Biochemist: The target is a lipocalin-like domain-containing protein from Hymenobacter.

Target sequence: MPRLFHPYLLTLLVSGSVLSGCEKESDSLTGLAGTWKLTNRECFCAPTPVPNETVTFTNSEFSFYKAGQLSANGAYIFTEGSTCGGSTLIPVARLTYATPNHSPTDVVVTVAGNTLVLDYGIACDAPRETYKRTNTK

Starting minibinder: SNERYQNMSPEEQEEYDEELRALYEHLEELEEGIKELERQIKEQPDKDSPEAKQLRIMYRYFKYNAEKTKEAIAELQ

Predicted complex (target, then binder):
Amino acid sequence: MPRLFHPYLLTLLVSGSVLSGCEKESDSLTGLAGTWKLTNRECFCAPTPVPNETVTFTNSEFSFYKAGQLSANGAYIFTEGSTCGGSTLIPVARLTYATPNHSPTDVVVTVAGNTLVLDYGIACDAPRETYKRTNTK
Amino acid sequence: SNERYQNMSPEEQEEYDEELRALYEHLEELEEGIKELERQIKEQPDKDSPEAKQLRIMYRYFKYNAEKTKEAIAELQ
Repeated sequence: MPRLFHPYLLTLLVSGSVLSGCEKESDSLTGLAGTWKLTNRECFCAPTPVPNETVTFTNSEFSFYKAGQLSANGAYIFTEGSTCGGSTLIPVARLTYATPNHSPTDVVVTVAGNTLVLDYGIACDAPRETYKRTNTK
Repeated sequence: SNERYQNMSPEEQEEYDEELRALYEHLEELEEGIKELERQIKEQPDKDSPEAKQLRIMYRYFKYNAEKTKEAIAELQ
């Protein structure tokens, strides 16, 4: 284990937890955890200024904020799904909302450095949102 | 990239350098995670278990994000 940087910590957490170990790995290596500020939204909608929106991800939960107020929250997992109702399953984050009767949302997640993309299905006219990490940089 | 960079203000150059550094750091982390996931997948006693399937989902996610990170690096340079 000393021969491998960091991956053994992920393995040990998976092995030692009642929770799915894959969720622990998703937190430390995906780069998703943290707070992100919306910088762009592509949609089939009238052009508007980018609203003041943020999203916070933890190891297993998400929280969306509009102008500092919680607007939606719940739990997420990485699974296979579809954003456009196609038959081909792709890796997605599945958002399960705390609000009763809200259907889960599948979203394609891309993290590249300090940029997060949440693609709800731009190919089928659903939004694609781009965020920047909020950090002390 | 060189002409664009030289035309940036000093503050813009610093932001560019930091973004590029963050991308390379994240790519390294993703590539290390990919190697660890490959090892864990190979070690699974039942390749069709829910655990093995989840490892393969995470592997595809890491590969996808590594590719997107490489594309972002190429676009900046």

Structural biologist: The structures and outcomes here are computed rather than measured, so real binding may differ.

Biochemist: The first step puts leucine in place of binder Ile57, which rests on target Thr79 and Glu80, and proline in place of Tyr61, which rests on target Thr30, Phe78 and Val109. Is that likely to harm binding?

Structural biologist: Yes, likely very harmful, so the starting design remains our template, the best so far. No reliable bound arrangement emerges. Proline removes an aromatic ring and probably disrupts the third helix, though leucine may contribute too.

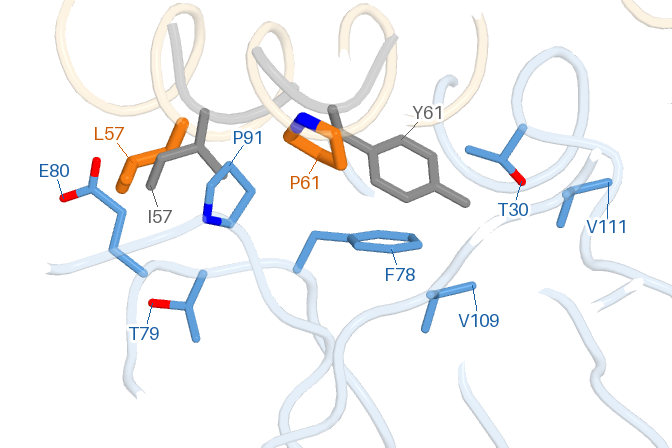
Proline at 61 and leucine at 57, overlaid on the template near target Phe78 and Thr79, with old side chains gray, new ones orange and target residues blue. Here and below, any dashes link polar atoms that lie close in one sampled model; the text counts only contacts that most of the models share.

Biochemist: Take aspartate in place of both binder Glu18, which grazes target Lys137, and Glu19, which forms a salt bridge with target Lys132. I'm curious whether the target is held more firmly.

Structural biologist: Yes, more firmly in the prediction, and this becomes the template. Asp19 keeps the bridge and hydrogen-bonds to target Asn114, while Asp18 makes only glancing contact. The binder shifts, bringing its Glu15 to target Lys132 and its Ala22 against target Gly113. Shorter acids may let the second helix settle better, though neither mutation can claim sole credit.

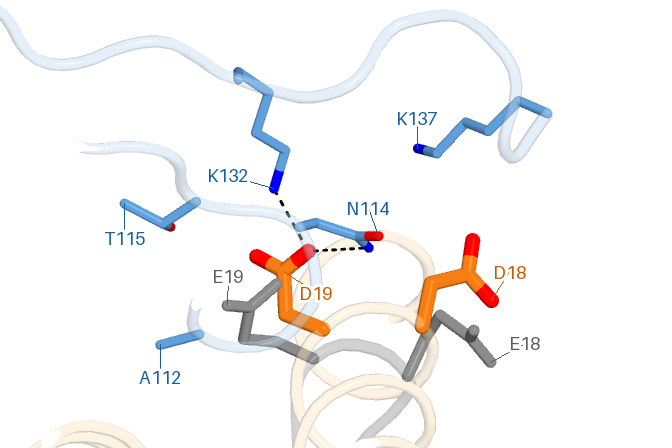
Aspartates at 18 and 19, with target Asn114, Lys132 and Lys137.

Biochemist: True or false: methionine in place of binder Ile57, on target Thr79 and Glu80, would outperform the template.

Structural biologist: False, it is predicted to underperform badly. Met57 lies on target Phe78 and Thr79, the binder moves, and its Tyr61 loses target Val109. A compact, branched side chain may seat this helix better than a long, flexible one.

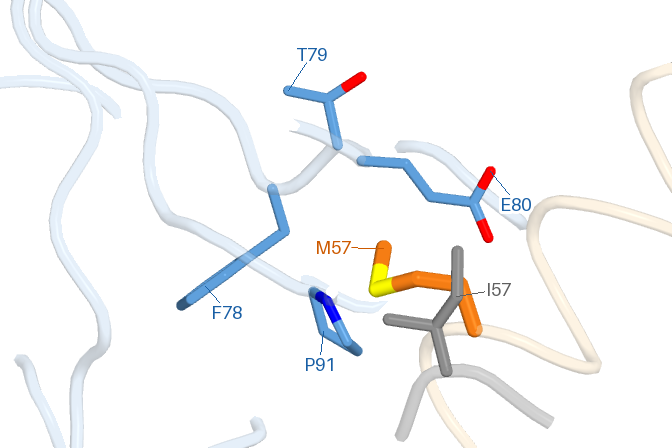
Methionine at 57, with target Phe78, Thr79 and Glu80.

Biochemist: Binder Ala22 touches target Gly113, and binder His26 contacts target Val111 and the Thr30 backbone. So if I introduce threonine in place of Ala22 and glutamate in place of His26, does binding go down?

Structural biologist: Yes, predicted binding drops. Thr22 still touches target Gly113, and Glu26 trades histidine's contacts for Gly113 and a salt bridge to target Arg133. That bridge may not repay losing the ring, or threonine may suit the helix poorly.

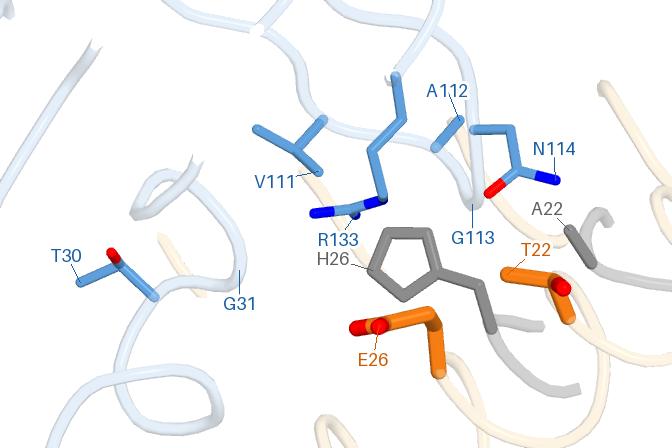
Glutamate at 26 and threonine at 22, with target Val111, Gly113 and Arg133.

Biochemist: Categorise arginine in place of binder Asp19, partner of target Asn114 and Lys132, together with glutamine in place of Arg60, which pairs with target Glu80 and leans on Pro91.

Structural biologist: Strongly affinity-reducing, as modelled. The binder shifts, Arg19 finds no lasting partner, and Gln60 only brushes target Glu80 and Pro91. Each mutation removes a complementary charge, and Arg19 may also repel target Lys132.

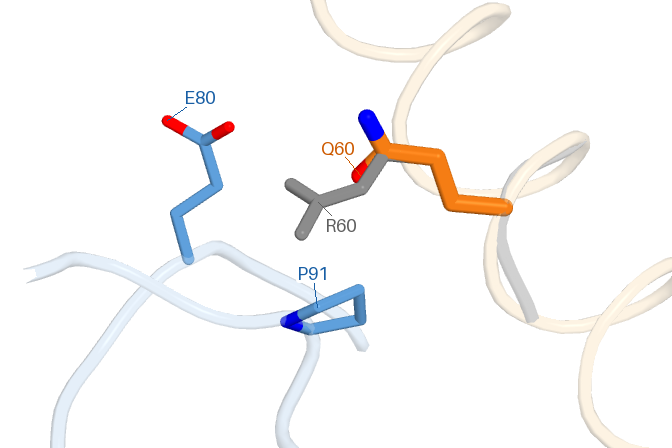
Glutamine at 60, with the template overlaid, near target Glu80 and Pro91.

Biochemist: Is lysine in place of binder Glu36, which has no stable target contact, likely to be harmful?

Structural biologist: No, likely neutral, and the template stays. Lysine finds no partner either, which probably explains why the charge reversal is tolerated.

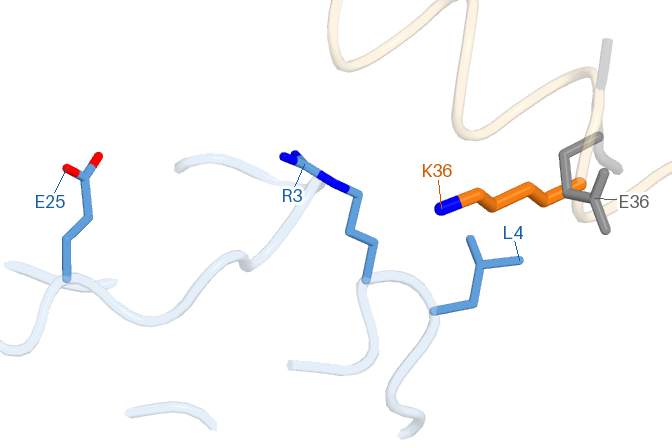
Lysine at 36, with target Arg3, Leu4 and Glu25.

Biochemist: I'd like your view on arginine in place of binder Ile57, next to target Thr79 and Glu80. Does it bind more firmly?

Structural biologist: No, far less firmly by prediction, with no dependable docking. Despite the nearby acid, this spot seems to need isoleucine's shape more than an opposite charge.

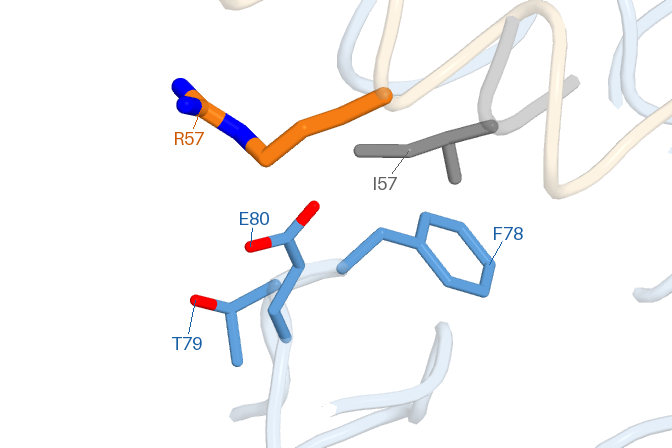
Arginine at 57, with target Phe78, Thr79 and Glu80.

Biochemist: True or false: asparagine in place of binder Asp48 plus alanine in place of Leu55 would outperform the template. Neither original residue consistently touches the target.

Structural biologist: False, the two are predicted to roughly tie, so the template stands. Both positions stay off the interface. Binder Tyr64 loses its hydrogen bond to target Thr110, apparently at little cost.

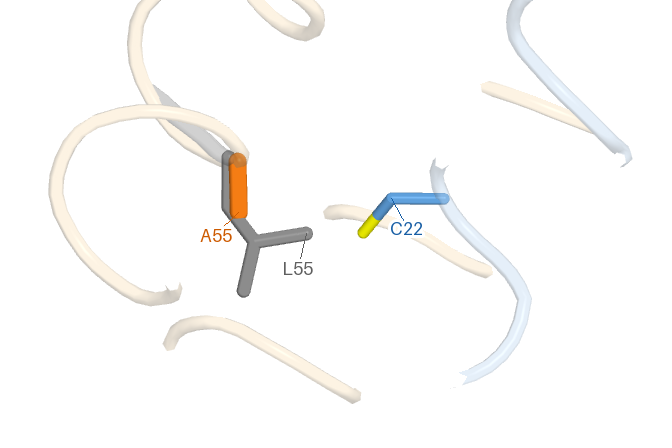
Alanine at 55, with target Cys22.

Biochemist: Binder Tyr61 sits on target Thr30, Phe78 and Val109, and binder Asn65 hydrogen-bonds to the target's Val111 backbone. With tryptophan in place of Tyr61 and phenylalanine in place of Asn65, does binding go down?

Structural biologist: Yes, it drops steeply in the prediction. Trp61 lies on target Phe78 and Pro91, and Phe65 covers target Thr30 and Val109 through Val111 without the hydrogen bond. Binder Gln54 and Met58 lose target Phe78, suggesting that the added bulk unseats the helix.

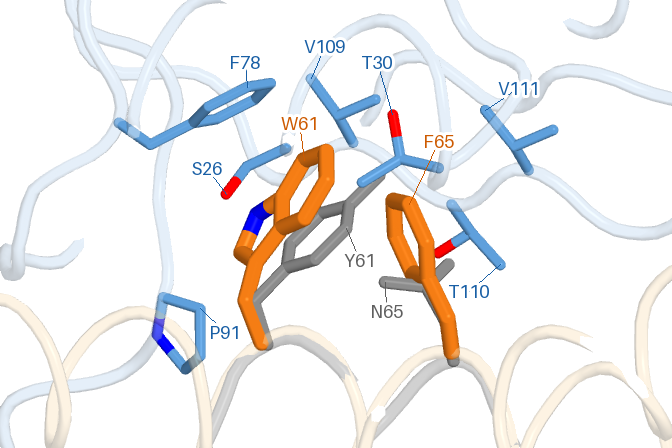
Tryptophan at 61 and phenylalanine at 65, with the template overlaid, near target Phe78, Pro91 and Val111.

Biochemist: Categorise methionine alone in place of binder Asn65, the partner of the target's Val111 backbone.

Structural biologist: Strongly affinity-reducing, by prediction. Met65 nestles against target Thr30 and Val111, but the hydrogen bond is gone. Hydrophobic contact seems a poor exchange for satisfying a polar backbone group.

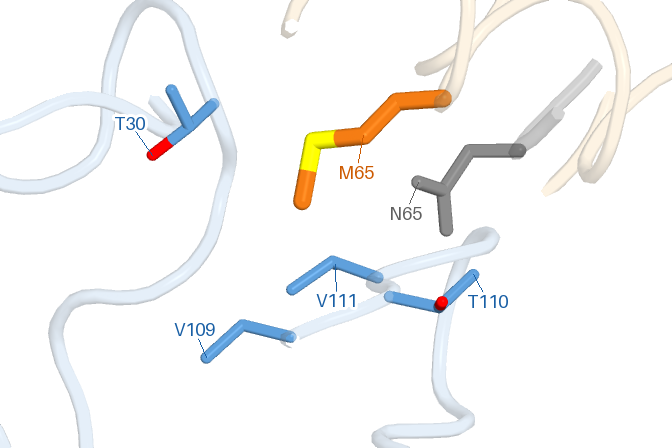
Methionine at 65, with target Thr30 and Val111.

Biochemist: Is arginine in place of binder Tyr64, which rests on target Thr110 and hydrogen-bonds to it, likely to be harmful?

Structural biologist: No, likely beneficial, and it joins Asp18 and Asp19 in the template. Arg64 hydrogen-bonds to the target backbone at Pro91 and Val109, a job suited to its long reach and donor-rich tip. The binder also shifts, settling its His26 against target Ala112 and Gly113, which may add to the gain.

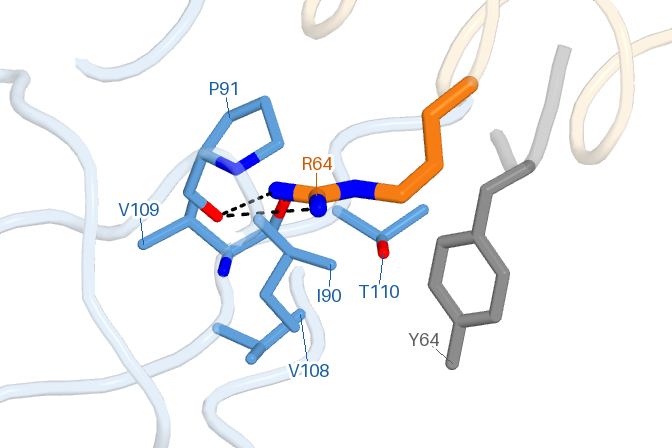
Arginine at 64, with target Pro91, Val109 and Thr110.

Biochemist: Consider glutamate in place of binder Asp18, which skims target Asn114 and Lys137, with tyrosine in place of Arg64, bonded to the target's Pro91 and Val109 backbone. Is the target held more firmly?

Structural biologist: No, less firmly, as computed. Glu18 hydrogen-bonds to target Asn114, and Tyr64 contacts target Val108 and Thr110. Arginine's backbone bonds disappear, as does binder His26's packing on target Ala112 and Gly113. Given the previous step, losing arginine is the likelier cause.

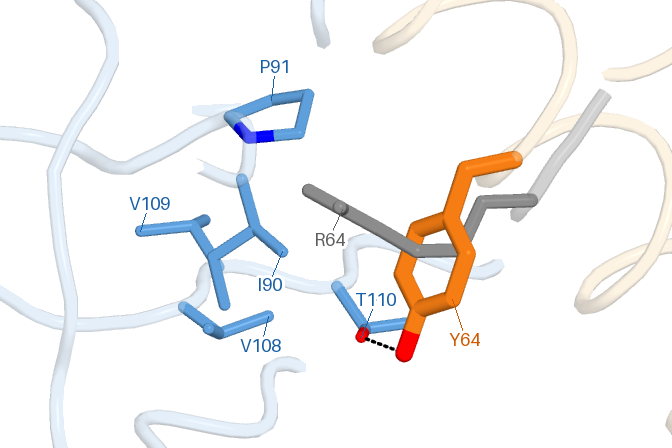
Tyrosine at 64, with target Pro91, Val108 and Thr110.

Biochemist: True or false: tyrosine in place of binder Glu36 and tryptophan in place of Phe62 would outperform the template. The originals just graze target Phe5 and Leu29, respectively.

Structural biologist: False, the prediction is far poorer. Tyr36 makes no lasting contact, while Trp62 presses on target Ser28 and Leu29 and bonds to the latter's backbone. The binder shifts, and its Asp19 loses target Asn114. Perhaps the larger ring gains local contact at the expense of the overall fit.

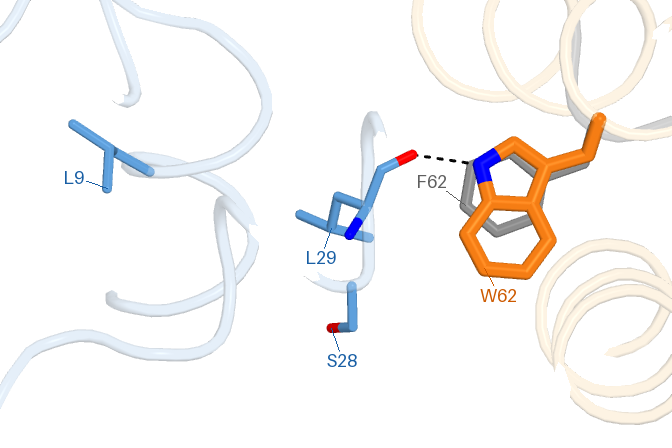
Tryptophan at 62, with target Ser28 and Leu29.

Biochemist: Binder Arg21 has no regular partner, while binder His26 lies along target Val111 through Gly113 and bonds to the Gly113 backbone. With glutamine in place of Arg21 and valine in place of His26, does binding go down?

Structural biologist: Yes, predicted binding falls. Gln21 stays unengaged, and Val26 touches target Phe5 and Gly113 in a shifted arrangement. Valine's side chain cannot hydrogen-bond and covers less of that stretch, making it the likelier cause.

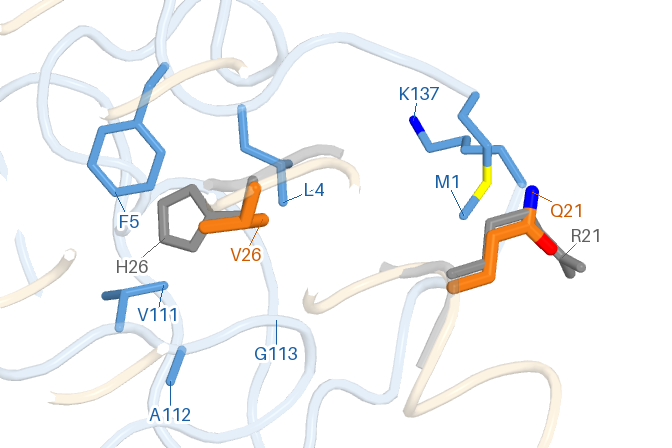
Valine at 26 and glutamine at 21, with target Phe5, Val111 and Gly113.

Biochemist: Categorise asparagine in place of binder Asp19, which engages target Asn114 and Lys132, plus isoleucine in place of Lys68, which leans on target Thr110.

Structural biologist: Affinity-reducing, in the prediction. Ile68 still touches target Thr110 and Asn19 keeps target Asn114, but the salt bridge goes, and a shift loosens binder His26. The missing charge is a plausible cause, though isoleucine may share the blame.

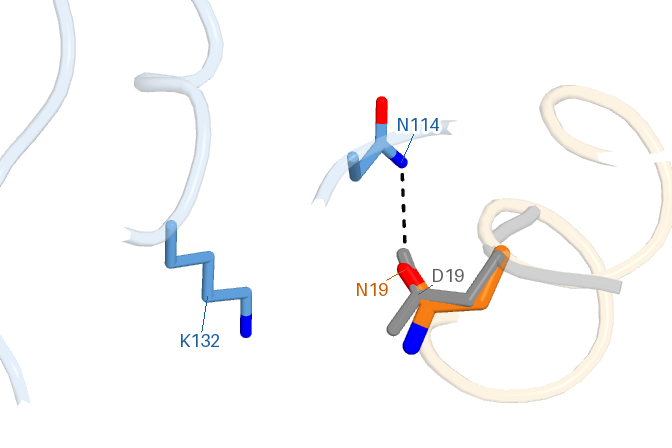
Asparagine at 19, with target Asn114 and Lys132.

Biochemist: Binder Tyr61 now bonds to the target's Thr30 backbone besides packing on Thr30, Phe78 and Val109, and binder Asn65 holds target Val111. Are valine in place of Tyr61 and tyrosine in place of Asn65 likely to be harmful?

Structural biologist: Yes, likely very harmful, with no convincing complex. Valine probably leaves a gap, while tyrosine may crowd the space asparagine fits.

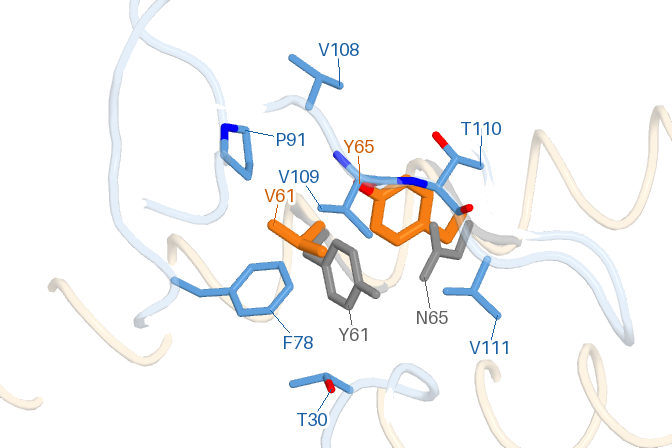
Valine at 61 and tyrosine at 65, overlaid on the template near target Thr30, Phe78 and Val111.

Biochemist: What about tyrosine in place of binder Ile57, on target Thr79 and Glu80, with phenylalanine in place of Tyr61, on target Thr30, Phe78 and Val109? Is the grip firmer?

Structural biologist: No, it is predicted to be much weaker, and the binder's placement is uncertain. Phenylalanine lacks tyrosine's hydrogen-bonding hydroxyl, but position 57 is so sensitive that its new ring could explain the loss alone.

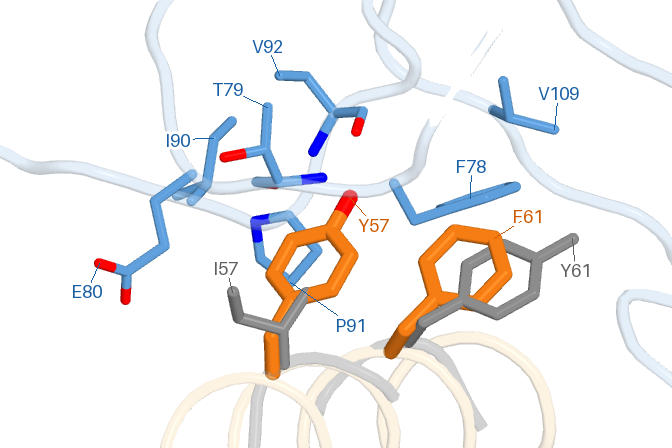
Phenylalanine at 61 and tyrosine at 57, overlaid on the template near target Phe78, Thr79 and Val109.

Biochemist: True or false: tyrosine in place of binder Gln54 and threonine in place of Arg64 would outperform the template. Gln54 bonds to the target backbone at Phe78, and Arg64 at Pro91 and Val109.

Structural biologist: False, it is expected to underperform greatly, and no trustworthy arrangement appears. Threonine is probably too short to reach arginine's partners, and tyrosine may not reproduce glutamine's bond.

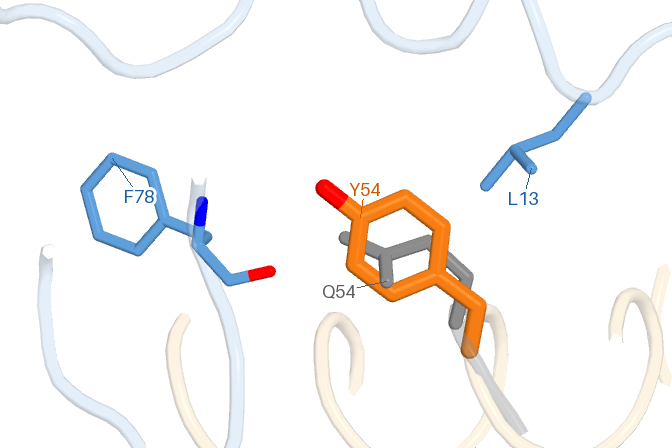
Tyrosine at 54, overlaid on the template near target Leu13 and Phe78.

Biochemist: So if I introduce glutamine in place of binder Asn65, which touches target Val111 and bonds to its backbone, does binding go down?

Structural biologist: Yes, it drops in the prediction. Gln65 bonds to the target backbone at Val109 and Val111 and touches Thr110. But the binder shifts, its His26 loses packing on target Ala112 and Gly113, and its Tyr61 loses the bond to target Thr30. The amide seems suitable, but the extra length appears to disturb the fit.

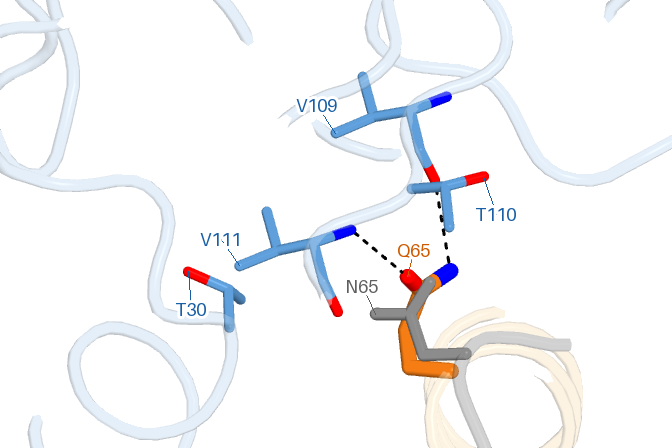
Glutamine at 65, with target Val109, Thr110 and Val111.

Biochemist: Which design comes out best overall?

Structural biologist: The template carrying Asp18, Asp19 and Arg64, which is predicted to bind far better than the start, with a confidently modelled interface.

Final sequence: SNERYQNMSPEEQEEYDDDLRALYEHLEELEEGIKELERQIKEQPDKDSPEAKQLRIMYRYFKRNAEKTKEAIAELQ

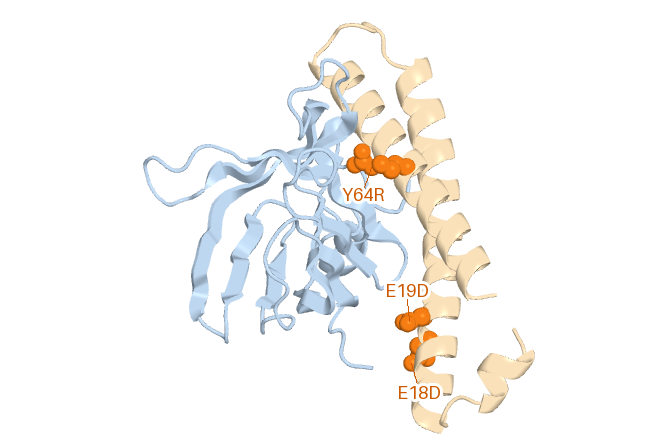
The final complex, with the target pale blue, the binder pale orange and the mutated side chains as orange spheres.

Biochemist: What does this target want from a binder?

Structural biologist: On the binder's third helix, the predictions favor branched Ile57 on target Thr79 and Glu80, with Tyr61 and Met58 against target Phe78. They favor polar side chains sized to reach the target's backbone: Gln54 at Phe78, Arg64 at Pro91 and Val109, and short Asn65 at Val111. Binder Arg60 supplies a positive charge for target Glu80.

On the second helix, they favor acidic Glu15 and Asp19 facing target Lys132, and the polar ring of His26 along target Val111 through Gly113. Binder positions 48 and 55 tolerate the mutations tried, as does 36 with lysine.

They argue against longer or bulkier residues at binder positions 57 and 65 and, from paired mutations only, against replacing His26 or Tyr61, enlarging Phe62, or removing the charges at 19 and 60. Extra local contacts often accompany weaker predicted binding when contacts elsewhere are lost.